Client: A proline sits within a helix at this site on hydrogenase maturation protease, among hydrophobic and charged neighbours.

The target is: MTASAIISLGSRYRGDDAVGPHILDSLRAQRLSLPCCIENGGDMPQLLEDWKDRRVTLLDAVMSAEHPPGTVLRLNGLTEEVPPSLCKTSSHGLNLGEALGLARILDRLPRQLSVYAVCGCKFDIGAPLSETVRAAADRITQELLTQLAMEEGGSSCMSNR

The starting minibinder is: MTDEERAARRRSRRLLRDLVDGKIRPGTPEENALIDEAARRLFPSPRMRRLFFRFLAAVRRRR

The two are predicted to dock like this:
């Protein structure tokens, strides 16, 4: 009976930082029934309140010198060590490692935390989503749609394309 | 870590969690000092302590 949420970190108006909101828009366009979808621009107090006790998918954009744009980092946020690239997001001011550390002490952890972080390259105000990041977003969208369909227990597949 | 330190940490966690949950509300300088001490014990980094107090302020505004 644990509620689910899909939470995006990032700004719609800052280039590749819009990858999370882009994925949410794509999901909304393709399904009538979704878990709670939340857009968070870097507000750590709100994040801890929104994710507590929920099964959470977190969508984030990161800047990384170690990975080409469009690379998707996937991790279980509760069982894996958070890589440094997820701990240093300058566009949001939010450090996931610090958020988890605070949540652990304060009993504000989610029940599950699946993290999708897309490596971006352009974060200027007004910039569009780059093509490589958009392609990554579309792949994540399809992956999430498949997972949501599986959680419904394999309802009629005759309507699938 | 000694038994006394473990007990102090448990008390500190309980205090901060109750404060965040709205079960207690400080009103005196003595109570504020206890909260500061608990935060220093549980969050040794000044950055983490600042994050805690920002979180607390935000949660209390919503109540």
């Amino acid at each position: 009976m644990t509620a689910s949420a899909i939470i995006s970190l990032g700004s719609r108006y800052r280039g590749d930082d819009a990858v999370g909101p882009h994925i949410l828009d794509s999901l909304r366009a393709q399904r009538l029934s979704l878990p709670c979808c939340i857009e968070n621009g870097g507000d750590m107090p709100q994040l801890l309140e929104d994710w507590k006790d929920r099964r959470v998918t977190l969508l984030d954009a990161v800047m990384s010198a170690e990975h080409p744009p469009g690379t998707v980092l996937r991790l279980n946020g509760l069982t894996e060590e958070v890589p440094p690239s997820l701990c240093k997001t300058s566009s949001h001011g939010l450090n996931l490692g610090e958020a988890l550390g605070l949540a652990r002490i304060l009993d504000r952890l989610p029940r599950q935390l699946s993290v999708y972080a897309v490596c971006g390259c352009k974060f200027d105000i007004g910039a569009p989503l780059s093509e490589t990041v958009r392609a990554a977003a579309d792949r994540i969208t399809q992956e999430l749609l498949t997972q949501l369909a599986m959680e419904e227990g394999g309802s009629s597949c005759m309507s699938n394309r | 870590m000694t038994d006394e330190e473990r007990a102090a940490r448990r008390r500190s966690r309980r205090l901060l969690r109750d404060l965040v949950d709205g079960k207690i509300r400080p009103g005196t300088p003595e109570e504020n000092a206890l909260i500061d001490e608990a935060a220093r014990r549980l969050f040794p980094s000044p950055r983490m302590r600042r994050l805690f107090f920002r979180f607390l302020a935000a949660v209390r505004r919503r109540r």

How do they meet?

Consultant: Binder helix 3 lies against that proline, target P45, and reaches target E98 and L102. Helices 1 and 2 meet the target around I105. Every structure and effect on binding here is computed, not measured. Each round builds on the best design so far and is compared with it.

Client: What happens with the binder mutations R17->Q and F52->Y?

Consultant: The pair underperforms in silico and is dropped. In helix 1, Q17 keeps the hydrogen bond to the target's I105 backbone but loses contact with its D107. In helix 3, Y52 still touches target L102 and L106. Neither mutation can be blamed alone.

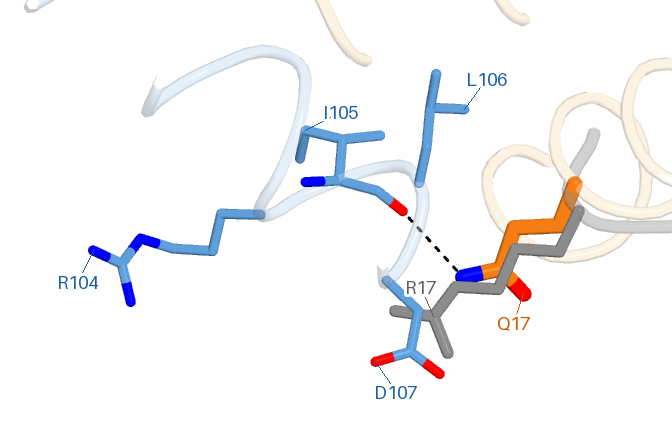
R17->Q near target I105, L106 and D107, with the old side chain gray, the new one orange and target residues blue. Each close-up shows one of several predicted models, with close polar atoms joined by dashes; the text follows the consensus of the predictions, so the two can differ.

Client: And L42->Q, in helix 2?

Consultant: Predicted binding is about the same, so L42 stays. Glutamine rests against target I105 as leucine does, and binder R13 joins it there. This position apparently tolerates a polar side chain.

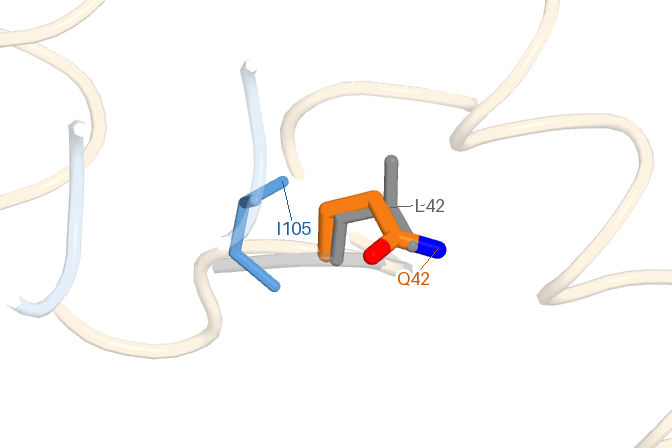
L42->Q beside target I105.

Client: What about A58->L, in helix 3?

Consultant: It performs comparably in silico and is not kept. Both side chains touch target P45, and the larger one finds no new partner.

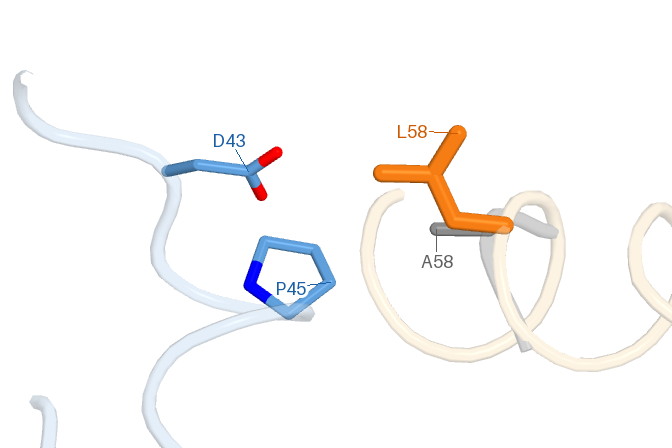
A58->L near target D43 and P45.

Client: How does L51->V fare in the same helix?

Consultant: It is predicted to strengthen binding and is carried forward. Leucine touches target M44 and E98, whereas valine touches E98 and L102. Binder M48 now reaches target G101, binder F55 reaches target M44, and binder V59 reaches target P45, although binder F52 loses target L106. The smaller side chain may let the helix settle more closely.

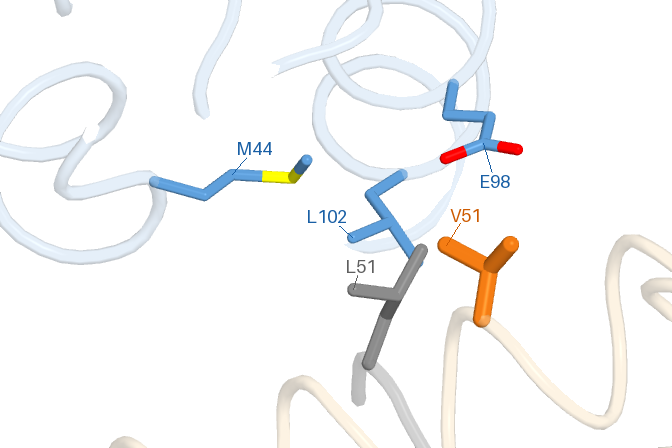
L51->V among target M44, E98 and L102.

Client: What does R17->K do?

Consultant: Little change is expected, and R17 stays. Lysine keeps the contacts with target L106 and D107 and adds a salt bridge to the latter. That brings no evident gain, perhaps because water competes for both charges.

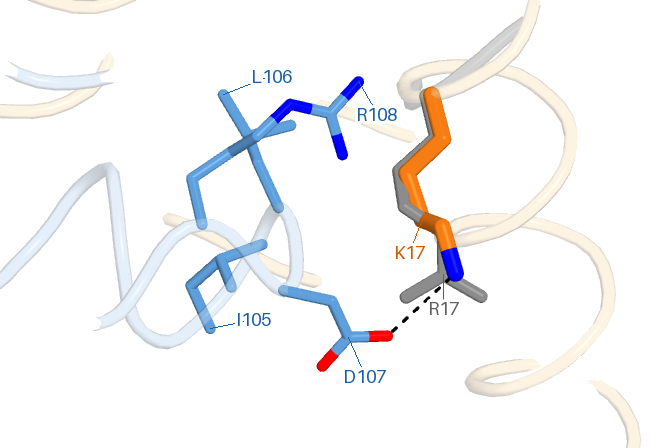
R17->K near target I105, L106, D107 and R108.

Client: And F55->L, in helix 3?

Consultant: It is predicted to weaken binding greatly and is discarded. The phenylalanine spans target M44, P45, L48, L102 and L106, while leucine reaches only P45. Being hydrophobic seems insufficient here, probably because it takes a broad ring to bridge both parts of the patch.

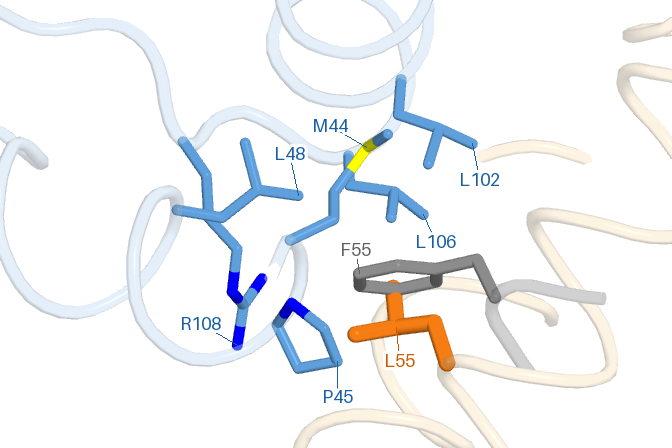
F55->L amid target M44, P45, L48, L102 and L106.

Client: What about R17->Y with L42->Y?

Consultant: Together they underperform severely in silico and are dropped. Beforehand, R17 touches target L106 and D107, and L42 touches target I105. With the tyrosines, the binder cannot be placed reliably, so no new contacts explain the loss or single out either mutation.

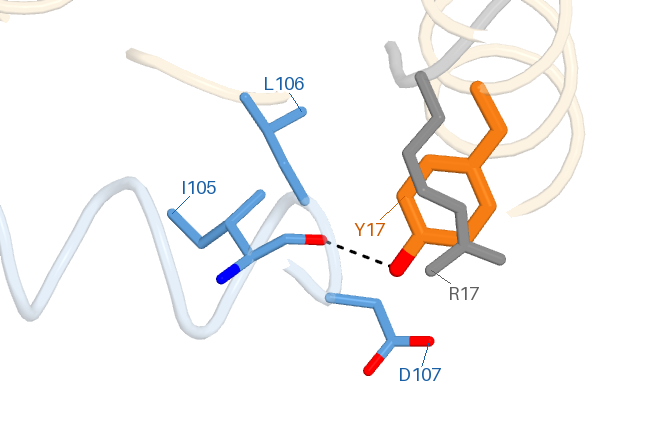
R17->Y near target I105, L106 and D107.

Client: How about M48->R, in helix 3?

Consultant: That is expected to hurt badly, so methionine stays. It lies against target E98, G101 and L102, whereas arginine holds no lasting contact, despite the nearby acid. Glycine leaves the target's backbone exposed, and that surface may suit a flexible nonpolar chain better than a charged one.

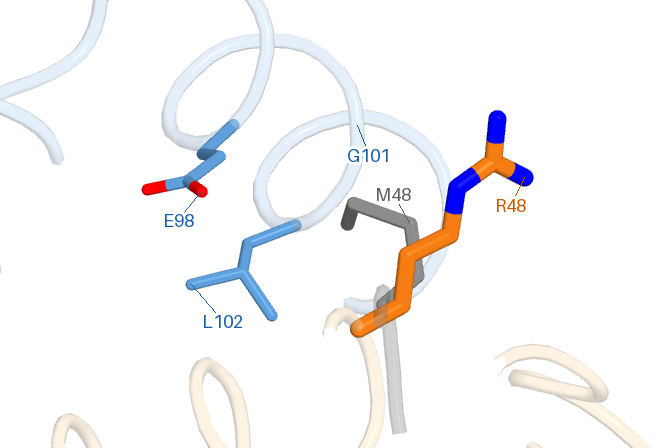
M48->R facing target E98, G101 and L102.

Client: And D36->E, in helix 2?

Consultant: The prediction hardly moves, and D36 stays after this round. Neither acid makes a stable contact with the target, and the charge is unchanged.

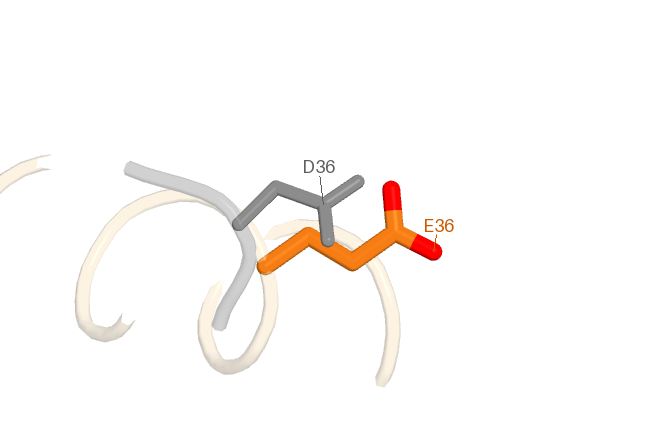
D36->E, with no target residue close enough to show.

Client: What comes of D21->N with R62->L?

Consultant: The combination is predicted to weaken binding and is set aside. In helix 1, the salt bridge from D21 to target R108 becomes a hydrogen bond. In helix 3, R62 touches target P45, hydrogen-bonds to its Q46 and pairs with its E49, and leucine does none of this. Either lost charge pair could matter.

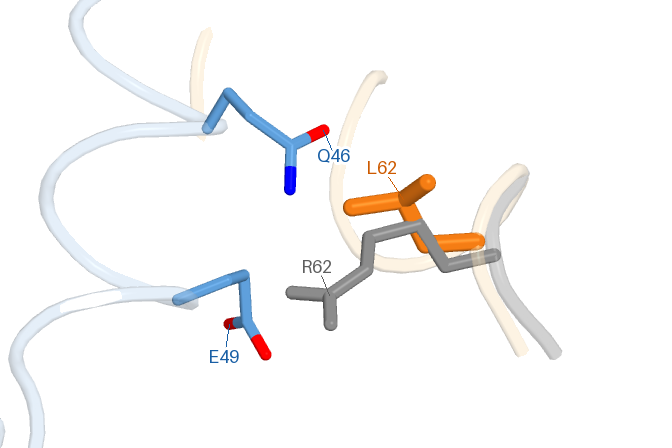
R62->L near target Q46 and E49, with the old binder laid onto the new pose.

Client: What about L42->F?

Consultant: It underperforms in silico and is not adopted. The ring touches target I105 as leucine does, and binder R13 even gains hydrogen bonds to the target backbone at R104 and I105. The contacts do not explain the decline.

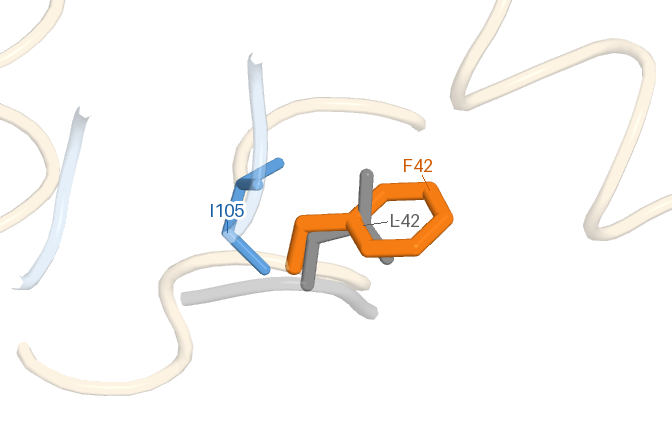
L42->F beside target I105.

Client: How does F52->R turn out?

Consultant: Binding is predicted to weaken sharply, so F52 remains. Its ring rests on target L102, while the arginine variant has no dependable modelled position. A charge is plausibly costly against this nonpolar surface.

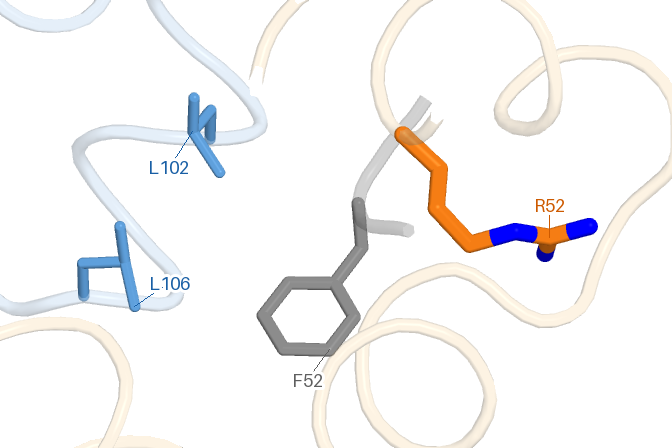
F52->R near target L102 and L106.

Client: And V51->D?

Consultant: It is expected to hurt a great deal, and valine stays. Instead of nestling against target E98 and L102, aspartate puts a negative charge beside that glutamate. Binder M48 and F55 both lose target L102, and F55 also loses target M44. Repulsion probably disturbs the neighbouring hydrophobic contacts.

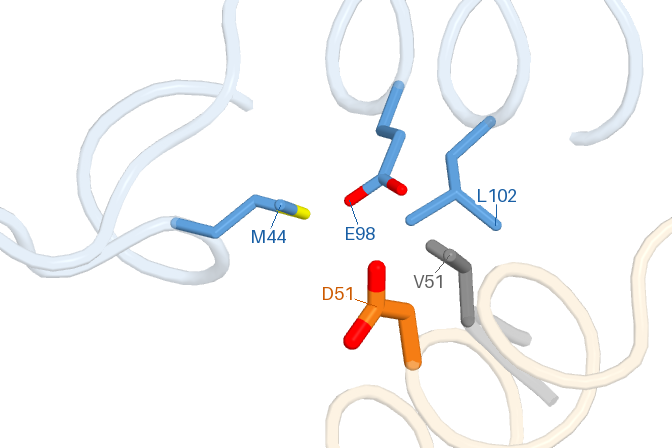
V51->D among target M44, E98 and L102.

Client: What does A58->E do?

Consultant: It outperforms the best design so far in silico and is kept. Like alanine, glutamate touches target P45. Binder R62, however, gives up its bonds to target Q46 and E49 for a salt bridge with target D43. Since leucine here makes little difference, the charge may matter more than size, perhaps by orienting R62 one helical turn away.

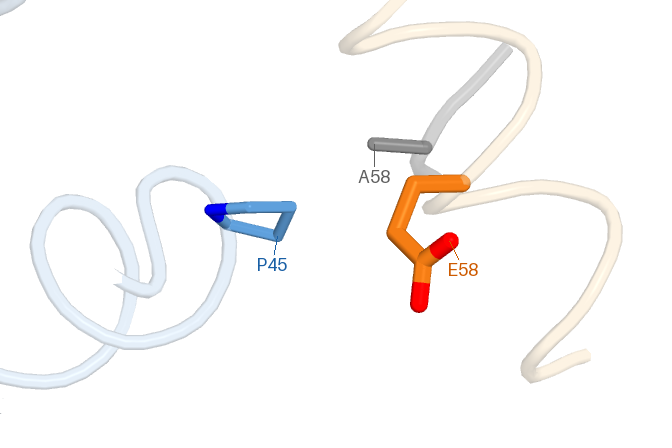
A58->E beside target P45.

Client: How about D36->E together with L42->E?

Consultant: The pair is expected to help, and both are carried forward. E36 still has no stable target contact, E42 takes over leucine's contact with target I105, and binder R17 regains its hydrogen bond to that residue's backbone. The neutral result for D36->E alone points toward E42, but that result comes from an earlier design, so the credit is uncertain.

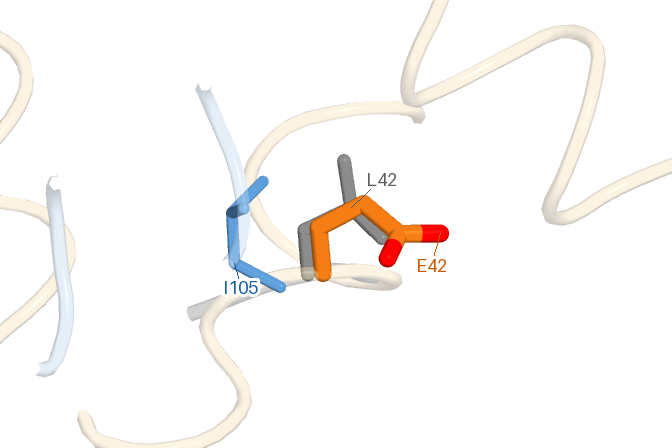
L42->E beside target I105.

Client: And A8->E, in helix 1?

Consultant: It is essentially neutral in silico, so A8 stays. Neither side chain engages the target, which fits a position outside the interface.

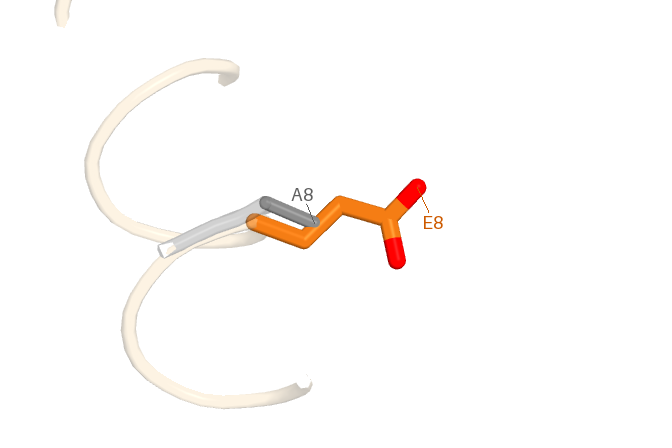
A8->E, with no target residue close enough to show.

Client: What happens with L16->E and E58->R?

Consultant: They are predicted to weaken binding drastically and are dropped. L16, in helix 1, only grazes target I105 and L106, and E58 touches target P45. The variant's placement is too uncertain to give new contacts. A charge near the hydrophobic patch or the reversed charge beside binder R62 could be responsible.

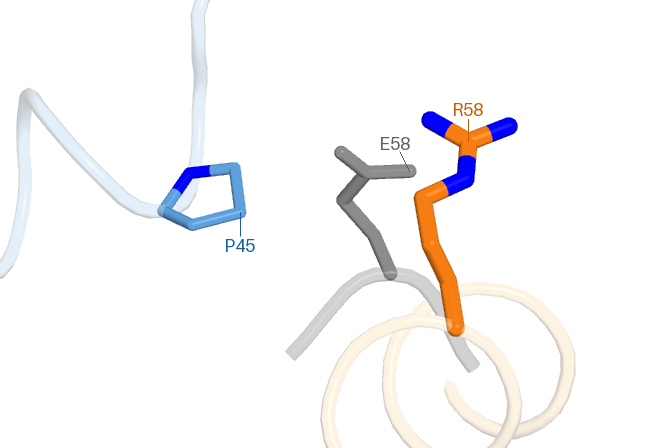
E58->R near target P45, with the variant laid onto the earlier design's pose.

Client: And R62->Y?

Consultant: It is expected to hurt, so arginine stays. R62 pairs with target D43 and touches target P45, while tyrosine keeps neither contact. This acidic edge seems to prefer a long, positive side chain.

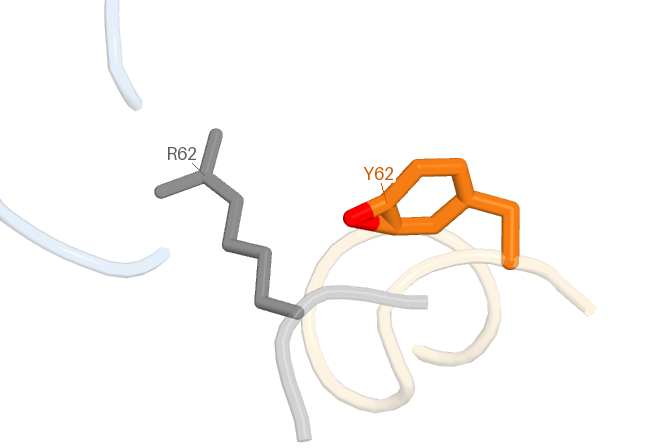
R62->Y, with the old binder laid onto the new pose and no target residue close enough to show.

Client: Which design comes out best overall?

Consultant: The one carrying D36->E, L42->E, L51->V and A58->E. It far outperforms the start in silico, and its interface is predicted with confidence.

Its sequence is: MTDEERAARRRSRRLLRDLVDGKIRPGTPEENALIEEAARREFPSPRMRRVFFRFLAEVRRRR

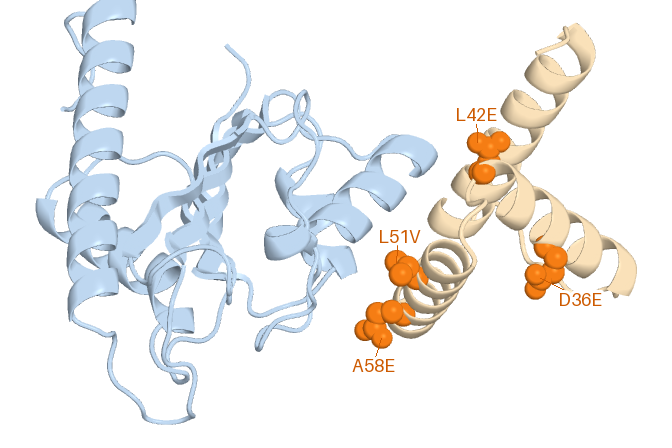
The whole final complex, with the target pale blue, the binder pale orange and side chains that differ from the start as orange spheres.

Client: So what does this target want from a binder?

Consultant: The predictions favor a hydrophobic face on binder helix 3. That means a broad ring at F55 bridging target P45 and L102, a flexible nonpolar M48, a compact V51 and a nonpolar ring at F52. Binder V20 and F43 extend the face, though no round varies them.

At the rim, they favor binder R62 paired with target D43, with E58 alongside it, and they retain binder D21 opposite target R108. Around target I105, binder position 17 accepts arginine or lysine, and position 42 suits a flexible chain such as glutamate better than a ring.

The changes to avoid are arginine at binder positions 48 or 52, an acid at 51 facing target E98, shrinking F55 to leucine, and removing the charge of R62.